# Substitutions in an antibody Fv directed at a Sneathiella DUF3253 protein

A surface that mixes small nonpolar side chains with charged ones poses a chemical problem: a binder must cover the first kind closely without stripping water from the second and leaving them unpaired. The target here, a DUF3253 domain-containing protein from Sneathiella, presented such a site, largely helical, with alanines and aromatic rings lying among acidic and basic residues.

Target sequence: MTDARNKSDDEATSPAEEDPVIGYILRAVSSGKDVAPQEIAAAIAADRAKPTAPEDIWRKYMTAVRQQAIHLARQDKLLIIRKGEVADPNDFKGLYKLRKVSSD

Starting Fv: VH: EVQLVESGGGLVQPGGSLKLSCAASGFTFSDYYMNWVRQAPGKGLEWVARILNKENDYDTYYADSVKDRFTISRDDSKNTAYLQMNNLKTEDTAVYYCAREEKYRFQPLDYWGQGTLVTVSS VL: QTVVTQEPSLTVSPGGTVTLTCGSSTGAVTFVHLPNWVQQKPGQAPRGLIGSTSNRASGTPARFSGSLLGGKAALTLSGVQPEDEAEYYCLLYVRGQRVFGGGTKLTVL

Backbone model:
């Protein structure tokens, strides 16, 4: 019988290496201010894009930021904010900002 | 407490070489990018070079004025950044500061060392 | 060659409000330029005050705030103190380069 409880296989290197986009999101919101996803995408691009890339290369990272923001919000680790109100991570359109979840 | 201490400055003739060191303490060095910034006597600040951390493959960036002459590096086991300066010119005369930059780029270059003087003179 | 432009000098009375600006020869300054503000007092090493437009370092007094204003990065000091007399540099990320402005000498009198 394969030992399914030997969780070392499922967590050896892959999920333990969190998507670096998560690090950018959580650090960006850590001040408690609402942060536009464009600012996060720009920070990622500044670290990862080649110097010869177009100045708008940060747009390439917008989908990744949105995907990880939704992922975090579904886990109650992040708030998605539209027009000053918390949005449903499963159903929102248009411009949004990100806010940290308050912890006490 | 956070400390950055530069060393290795001195007097050198044009065409010469120097290697600067920046010893860091009081923080998790591997979580930070490192920068070299210089200030010529009586002048403003000029960014020189930047090295990212291991998570970002230690990628390096250089000002055009020093590209191909200067090499930034780091040794995380020693909490030290380096600047190898080759083919030095009189216009490279400056105080050289190292400064830390928190990964993810949302925070400023908050802590700087006191600097080390490099004088390039014939 | 990218040039980052700041006012060469400004004067403000203690308790007053002053805004320093930072423009780029490449066009409008936006969030993609990740503006930083650095303070240097005479005879001292610099210290970072503000990163990514508006984020204060933990030791930065609340009277310092950063923003984007009219296509430039801006540093606003409200309730200026005598110890704020210093040179202030902005730093922009442009095309893989980090470029300092020429600095603004702030005089408090």
């Amino acid at each position: 019988m394969t030992d399914a409880r030997n969780k070392s296989d499922d967590e050896a290197t892959s999920p333990a290496e969190e998507d670096p986009v998560i690090g950018y999101i959580l650090r960006a919101v850590s001040s408690g201010k609402d942060v536009a996803p464009q600012e996060i995408a720009a920070a990622i691009a500044a670290d990862r894009a080649k110097p010869t890339a177009p100045e708008d290369i940060w747009r390439k990272y917008m989908t990744a930021v949105r995907q990880q923001a939704i992922h975090l919000a579904r886990q109650d680790k992040l708030l998605i904010i539209r027009k000053g109100e918390v949005a449903d991570p499963n159903d929102f359109k248009g411009l949004y900002k990100l806010r940290k979840v308050s912890s006490d | 407490e956070v400390q950055l201490v530069e060393s290795g400055g001195g007097l050198v003739q044009p065409g010469g070489s120097l290697k600067l060191s920046c010893a860091a303490s009081g923080f998790t060095f591997s979580d930070y990018y490192m920068n070299w910034v210089r200030q010529a006597p009586g002048k403003g600040l000029e960014w020189v070079a930047r090295i990212l951390n291991k998570e970002n493959d230690y990628d390096t960036y250089y000002a055009d004025s020093v590209k191909d002459r200067f090499t930034i590096s780091r040794d995380d086991s020693k909490n030290t950044a380096y600047l190898q300066m080759n083919n030095l010119k009189t216009e490279d005369t400056a105080v050289y500061y190292c400064a830390r930059e928190e990964k993810y780029r949302f925070q400023p270059l908050d802590y700087w060392g006191q600097g080390t003087l490099v004088t390039v003179s014939s | 060659q990218t040039v980052v432009t700041q006012e060469p000098s400004l004067t403000v009375s203690p308790g007053g409000t002053v805004t320093l600006t930072c423009g780029s020869s490449t066009g409008a300054v936006t969030f993609v330029h990740l503006p930083n503000w650095v303070q240097q007092k005479p005879g001292q090493a610099p210290r970072g005050l503000i990163g990514s437009t508006s984020n204060r370092a933990s030791g930065t007094p609340a009277r310092f705030s950063g923003s984007l204003l009219g296509g430039k990065a801006a540093l606003t000091l409200s309730g200026v103190q005598p110890e704020d007399e210093a040179e202030y540099y902005c730093l922009l990320y442009v095309r893989g380069q980090r470029v300092f402005g020429g600095g603004t000498k702030l005089t408090v009198l």

All structures and binding outcomes below were predicted by computer, and none was measured. Residues are numbered sequentially along each chain, not by an antibody scheme. HC and LC mark the binder's heavy and light chains, and residues without either label belong to the target. Each step was made on the parent sequence, the best design up to that point.

Step 1. HC Y104L, HC F106Y and LC Y93V altered three aromatic residues. In CDR-H3, HC Tyr104 lay against Gly23, Tyr24 and Arg27, and HC Phe106 against Tyr24, Arg27, Ala28, Ile40 and Ala43; LC Tyr93 in CDR-L3 covered Ala46. The variant was predicted to lose much of its affinity and was discarded. No reliable bound structure emerged, so the loss could not be traced to one substitution.

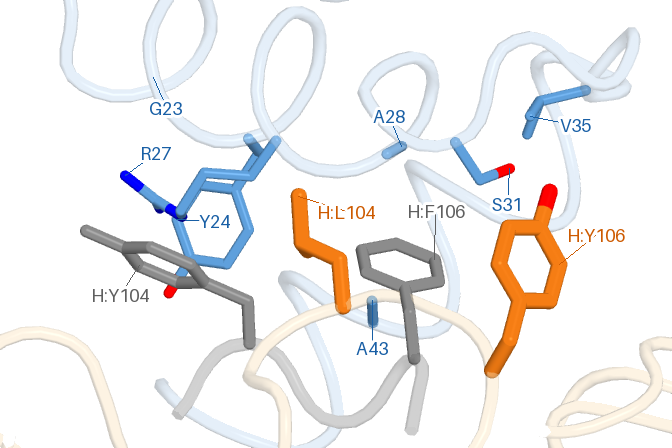
HC Y104L and HC F106Y near target Tyr24, Arg27 and Ala43, with old side chains gray, new ones orange and target residues blue. Dashes in these pictures mark polar contacts in a single prediction; the text goes by what most predictions agree on, which may be fewer bonds.

Step 2. HC E101N, HC Y104G, HC R105H and LC V32A came together. HC Glu101 had no steady contact, HC Tyr104 covered Gly23, Tyr24 and Arg27, HC Arg105 formed a salt bridge with Asp47, and LC Val32 touched Ala42 and Trp58. Predicted binding was greatly weakened, and the parent sequence stayed. This complex also could not be modelled with confidence; lost packing and a lost ion pair were both plausible causes.

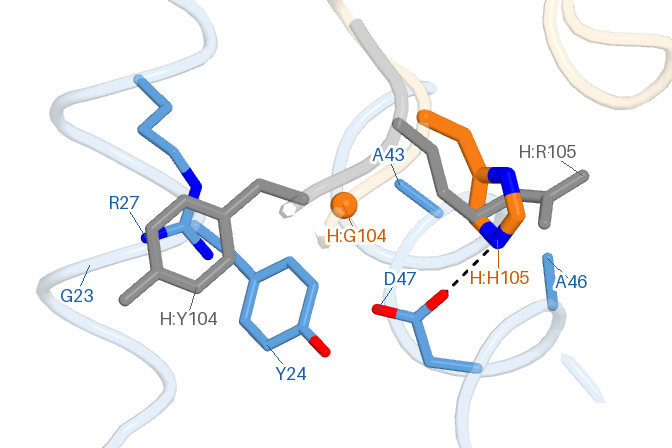
HC Y104G and HC R105H near target Tyr24, Arg27 and Asp47.

Step 3. HC N56L replaced a CDR-H2 asparagine that only grazed Tyr24, Asp47 and Arg48. By prediction, it probably improved binding, and it entered the parent sequence. The leucine settled against Asp47 and Arg48, suggesting that the carbon portions of these charged side chains offered useful nonpolar surface.

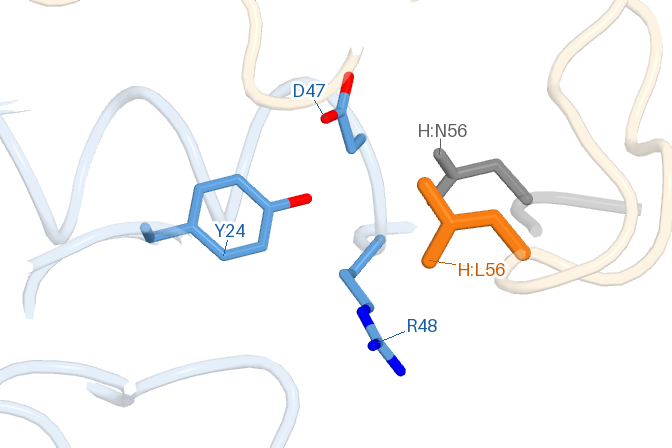
HC N56L beside target Tyr24, Asp47 and Arg48.

Step 4. HC R105Q changed the CDR-H3 arginine that touched Ala46 and paired with Asp47. It was expected to raise affinity and was kept. Glutamine hydrogen-bonded to Asp47 and rested against Ala43 as well as Ala46 and Asp47. A shorter, neutral amide may have satisfied the carboxylate while costing less to bury beside the alanines.

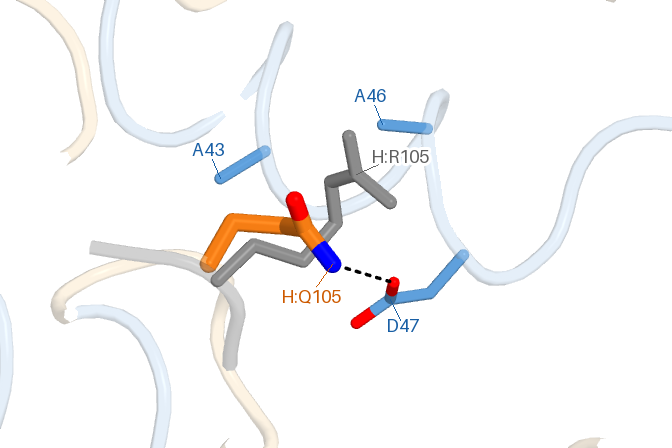
HC R105Q beside target Ala43, Ala46 and Asp47.

Step 5. HC Y33K, HC Q107Y and LC V94Y were combined. HC Tyr33 in CDR-H1 hydrogen-bonded to Asp47, HC Gln107 scarcely reached Arg27, and LC Val94 had no lasting contact. Judged against the parent sequence, the set conferred improved predicted binding, and all three were carried forward. HC Lys33 formed a salt bridge with Asp47, HC Tyr107 lay against Arg27, and LC Tyr94 still found no steady partner. Either new interaction could have contributed, but neither was isolated.

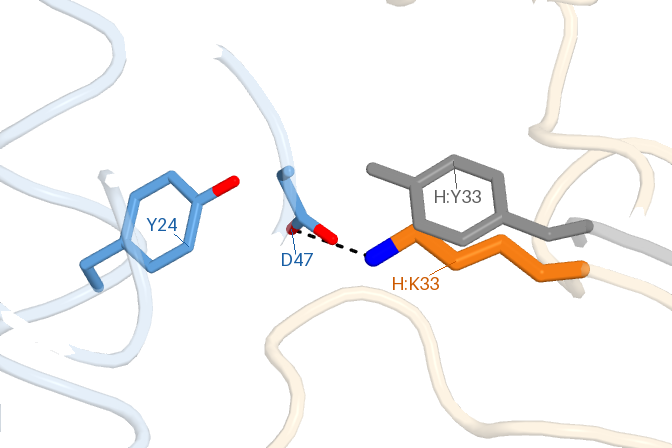
HC Y33K beside target Tyr24 and Asp47.

Step 6. The substitutions were HC Y104F, HC Y107L, LC L34N and LC R95K. Both tyrosines contacted Arg27, LC Leu34 brushed Ala42, Ala43 and Ala46, and LC Arg95 engaged Glu55 and the Ala53 backbone. The variant was predicted to lose affinity and was set aside. The new HC residues kept the same partners, but LC Asn34 made no steady contact, and LC Lys95 reached Pro51 and Ala53 without the Glu55 salt bridge. That missing ion pair was one possible cause.

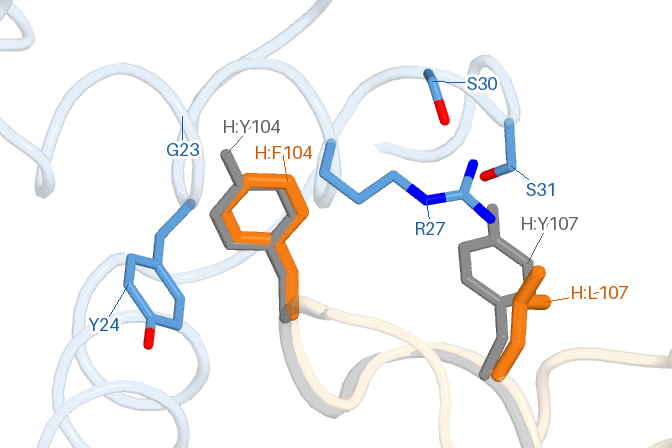
HC Y104F and HC Y107L near target Gly23, Tyr24 and Arg27.

Step 7. HC R50Y and HC E102D were joined by LC F31T and LC V32T. HC Arg50 paired with Asp47 and HC Glu102 with Arg27. In CDR-L1, LC Phe31 covered Gln38, Glu39, Ala42 and Trp58, and LC Val32 also met Trp58. The prediction was for weakened binding, so none was kept. HC Asp102 preserved its salt bridge, but HC Tyr50 merely skimmed Ala46, and neither threonine reached Trp58. New hydrogen bonds elsewhere apparently did not offset these losses.

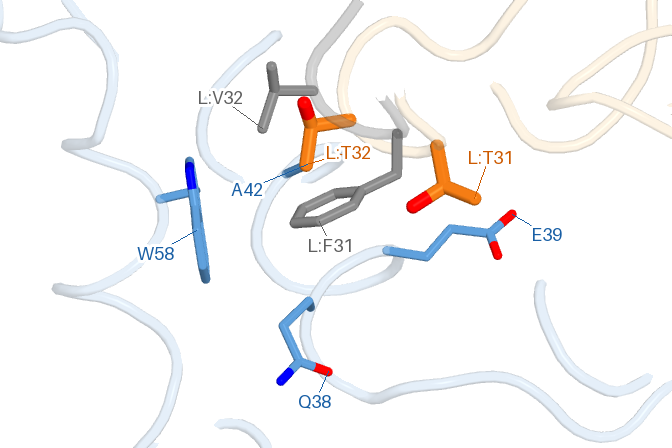
LC F31T and LC V32T near target Gln38, Glu39, Ala42 and Trp58.

Step 8. HC Y104P alone replaced the ring lying over Gly23, Tyr24 and Arg27. In the model it probably impaired binding severely, and it was rejected. Proline touched only Arg27, and neighboring HC Gln105 lost its hold on Asp47. A broad ring likely suited the flat patch at Gly23, although proline's constrained backbone may also have distorted the loop.

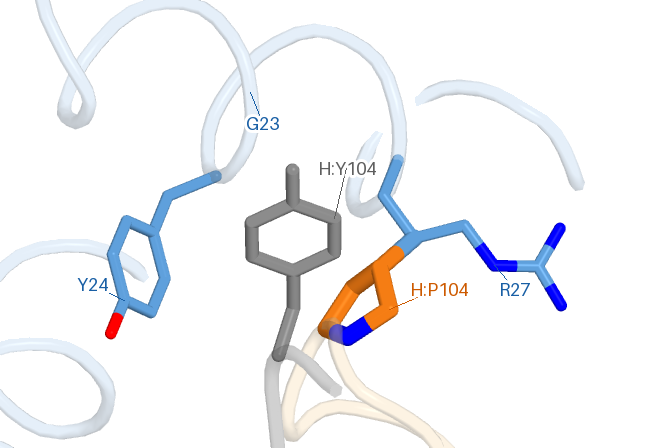
HC Y104P beside target Gly23, Tyr24 and Arg27.

Step 9. The reversions HC K33Y and HC L56N accompanied HC Q105G and HC Y107R. The first three positions all contacted Asp47, and the fourth Arg27. The set was expected to lower affinity and was dropped. HC Tyr33 hydrogen-bonded to Asp47, HC Asn56 traded packing for a hydrogen bond to Arg48, HC Gly105 hardly reached Asp47, and HC Arg107 put a positive charge beside Arg27. Reduced packing and charge repulsion may both have mattered.

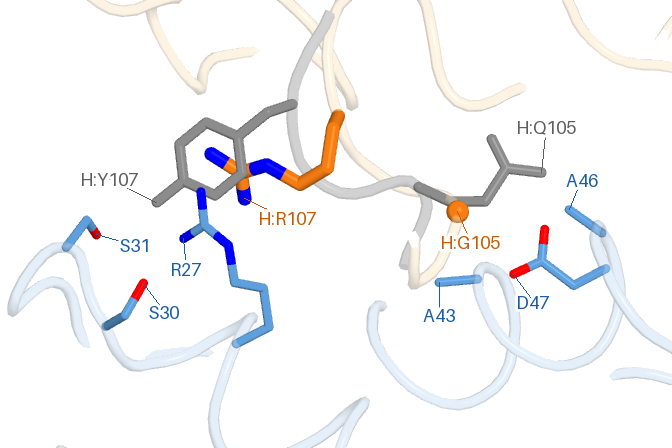
HC Y107R and HC Q105G near target Arg27, Ala43 and Asp47.

Step 10. HC L52K changed a CDR-H2 leucine in marginal contact with Asp47. It conferred essentially no change in predicted binding, and the parent sequence stood. The lysine lay against Asp47 and hydrogen-bonded to its backbone, while HC Glu55 gained a salt bridge with Arg48 and HC Arg50 lost its bond to the Ala46 backbone. That loss and the cost of desolvating charges may have balanced the gains.

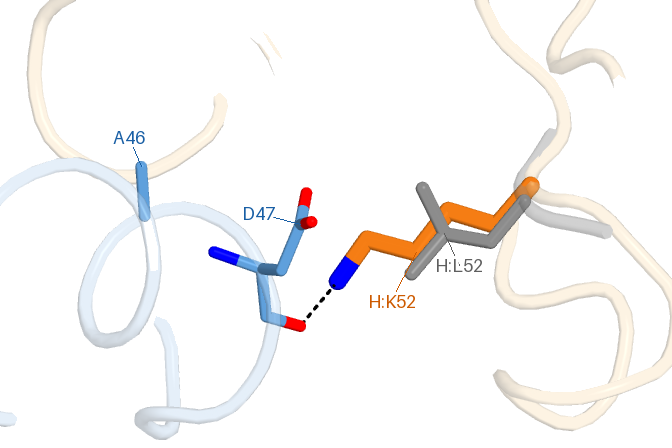
HC L52K beside target Ala46 and Asp47.

Step 11. LC V32A trimmed the valine resting on Trp58. The variant was predicted to keep about the same affinity and was not adopted. Alanine only brushed Ala42 and Trp58, while LC Leu34 gained contact with Ala42. Either the valine contributed little or its neighbor compensated.

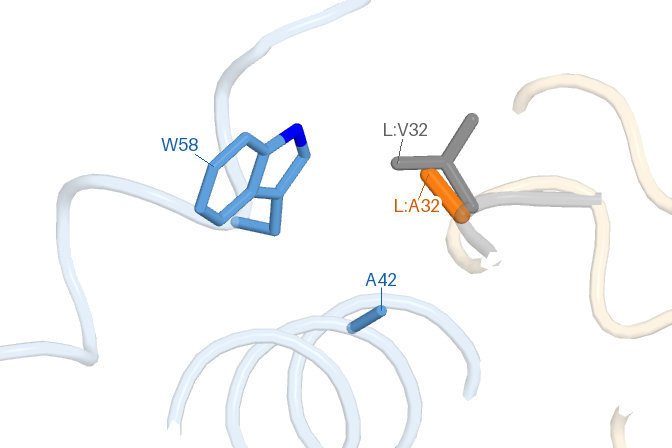
LC V32A beside target Ala42 and Trp58.

Step 12. HC F106L replaced the ring seated among Tyr24, Arg27, Ala28, Ile40 and Ala43. Computed binding was about unchanged, and the parent sequence was retained. Leucine reached all of those partners except Ile40, suggesting that this hollow needed nonpolar bulk more than aromaticity.

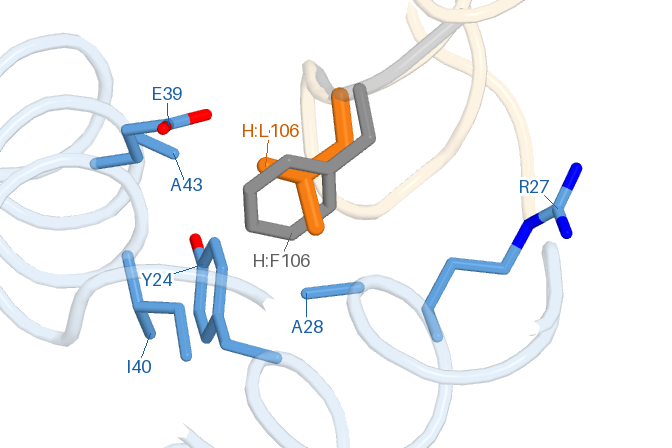
HC F106L among target Tyr24, Arg27, Ala28, Ile40 and Ala43.

Step 13. HC Y32F, HC K33Y, HC K103Y and HC F106L were made together. HC Tyr32 had no steady contact, HC Lys33 paired with Asp47, HC Lys103 grazed it, and HC Phe106 filled the hollow. By prediction, the combination probably impaired binding greatly, and it was discarded. HC Phe32 remained unengaged, HC Tyr33 hydrogen-bonded to Asp47, HC Tyr103 skimmed Tyr24, Asp47 and Arg48, and HC Leu106 held only Arg27. Since leucine alone had fitted, the accompanying substitutions may have unseated CDR-H3.

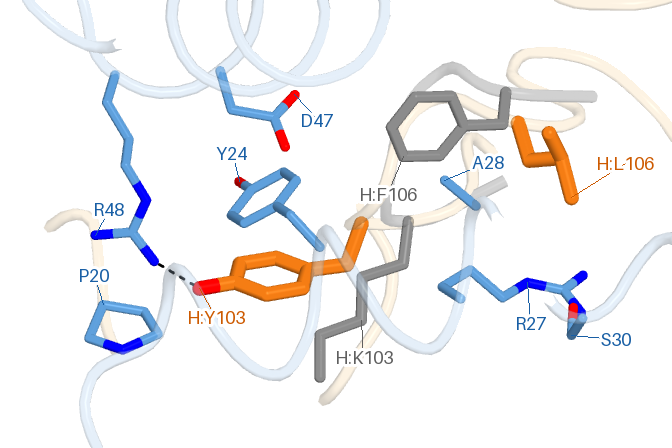
HC F106L and HC K103Y near target Tyr24, Arg27, Asp47 and Arg48.

Step 14. HC Q105H replaced the glutamine that touched Ala43 and hydrogen-bonded to Asp47. It was expected to lower affinity and was not kept. Histidine made the same contacts, which therefore did not explain the result.

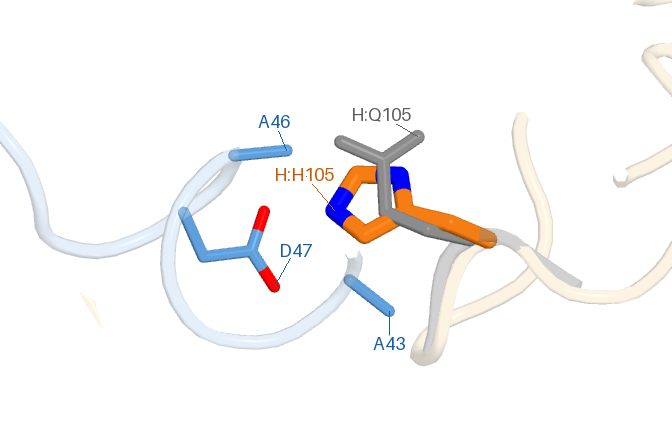
HC Q105H beside target Ala43, Ala46 and Asp47.

Step 15. LC Y93H exchanged the ring covering Ala46 for a smaller one. Judged against the parent sequence, it conferred no clear change in modelled binding, and tyrosine stayed. Histidine still lay on Ala46, so either ring seemed sufficient to cover that methyl group.

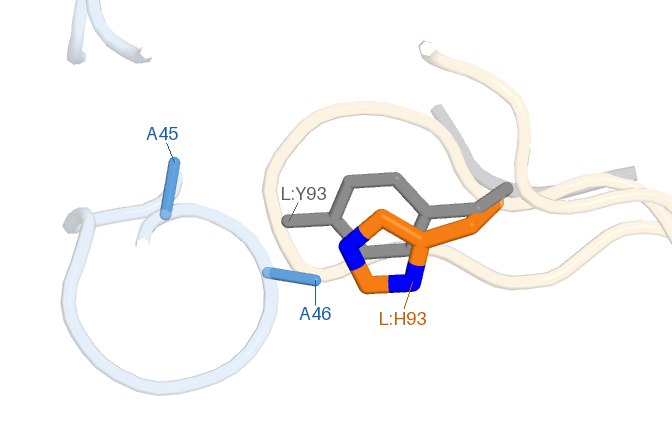
LC Y93H beside target Ala45 and Ala46.

Step 16. HC K33Y, HC L52K, HC E101L and HC F106L were combined. HC Lys33 paired with Asp47, HC Leu52 grazed it, HC Glu101 held a like charge near it, and HC Phe106 occupied the hollow. The variant was predicted to gain affinity and became the parent sequence. HC Tyr33 and HC Lys52 hydrogen-bonded to the side chain and backbone of Asp47, respectively; HC Leu106 stayed seated, and HC Leu101 made no steady contact. Asp47 lost its salt bridges, including that from HC Arg50, while HC Glu55 paired with Arg48. Because HC L52K and HC F106L had each been neutral alone, relief of repulsion at Asp47 was a plausible explanation, but HC E101L was never tested by itself.

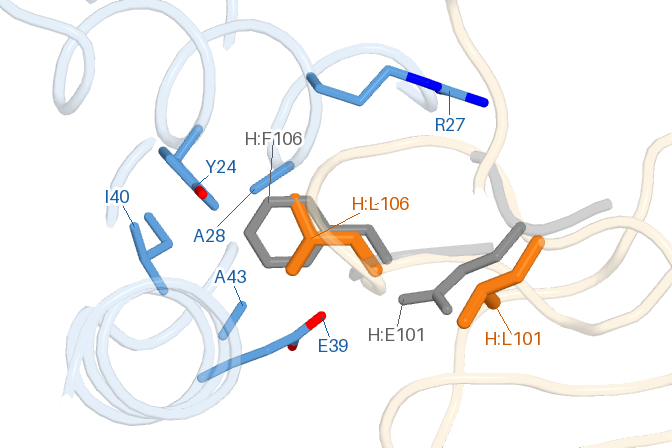
HC F106L and HC E101L with target Tyr24, Arg27, Ala28 and Ala43.

Step 17. The substitutions were HC Y33R, HC E102V, HC Y107Q and LC Y93I. HC Tyr33 bonded to Asp47, HC Glu102 paired with Arg27, HC Tyr107 lay against that arginine, and LC Tyr93 covered Ala46 and bonded to its backbone. Predicted binding was greatly weakened, and the set was rejected. HC Arg33 formed a salt bridge with Asp47 and HC Gln107 still engaged Arg27, but HC Val102 and LC Ile93 lost steady contact. Hydrogen bonds from HC Gln105 to Asp47 and from CDR-L2 to Glu39 also disappeared, so the damage was probably spread across the interface.

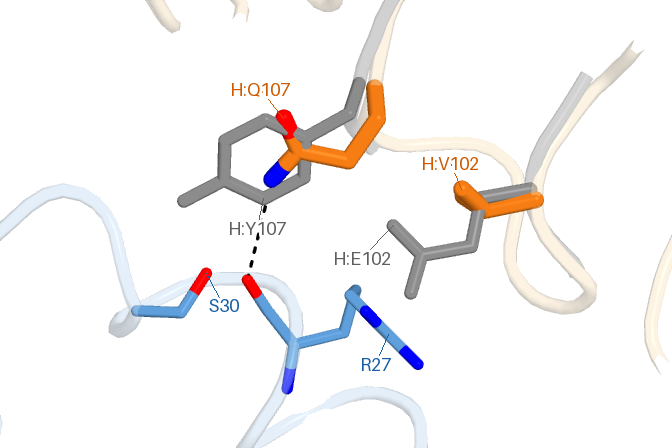
HC Y107Q and HC E102V near target Arg27 and Ser30, with the old binder laid onto the new pose.

The best design overall came from step 16. It carried HC L52K, HC N56L, HC E101L, HC R105Q, HC F106L, HC Q107Y and LC V94Y, with HC position 33 back at tyrosine. Its interface was modelled with confidence, and its predicted binding was far better than that of the starting Fv.

Final Fv: VH: EVQLVESGGGLVQPGGSLKLSCAASGFTFSDYYMNWVRQAPGKGLEWVARIKNKELDYDTYYADSVKDRFTISRDDSKNTAYLQMNNLKTEDTAVYYCARLEKYQLYPLDYWGQGTLVTVSS VL: QTVVTQEPSLTVSPGGTVTLTCGSSTGAVTFVHLPNWVQQKPGQAPRGLIGSTSNRASGTPARFSGSLLGGKAALTLSGVQPEDEAEYYCLLYYRGQRVFGGGTKLTVL

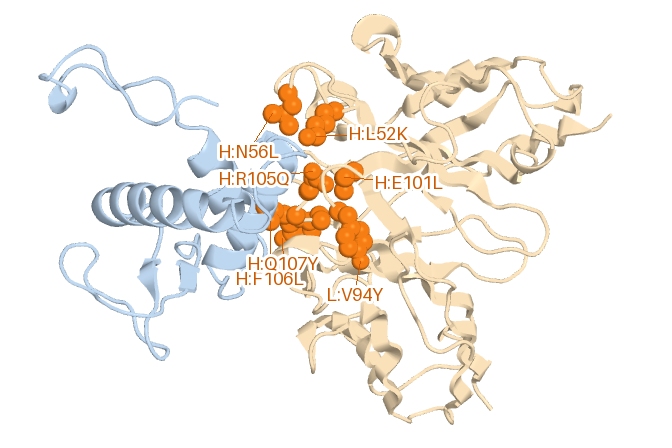
The final complex, with the target pale blue, the binder pale orange and side chains that differ from the start as orange spheres.

The predictions favored a binder organized around Arg27 and Asp47. At Arg27 and the nonpolar surface beside it, they favored an acid at HC 102, aromatic rings at HC 104 and HC 107, and phenylalanine or leucine at HC 106. Around Asp47 and Arg48, single substitutions supported glutamine at HC 105 and leucine at HC 56. Hydrogen-bond donors at HC 33 and HC 52 and an uncharged residue at HC 101 were favored as a group, with no salt bridge to Asp47 required.

On the light chain, the favored design placed a ring at LC 31 over Gln38 and Glu39, another at LC 93 over Ala46, small polar CDR-L2 residues at Lys33 and Glu39, and arginine at LC 95 by the Pro51 loop. The predictions argued against proline at HC 104 and against histidine or arginine at HC 105. Less certainly, because the evidence came from combined substitutions, they disfavored removing the interface rings at HC 104, LC 31 or LC 93, leaving Arg27 without an acidic partner, and placing like charges beside Arg27 or Asp47.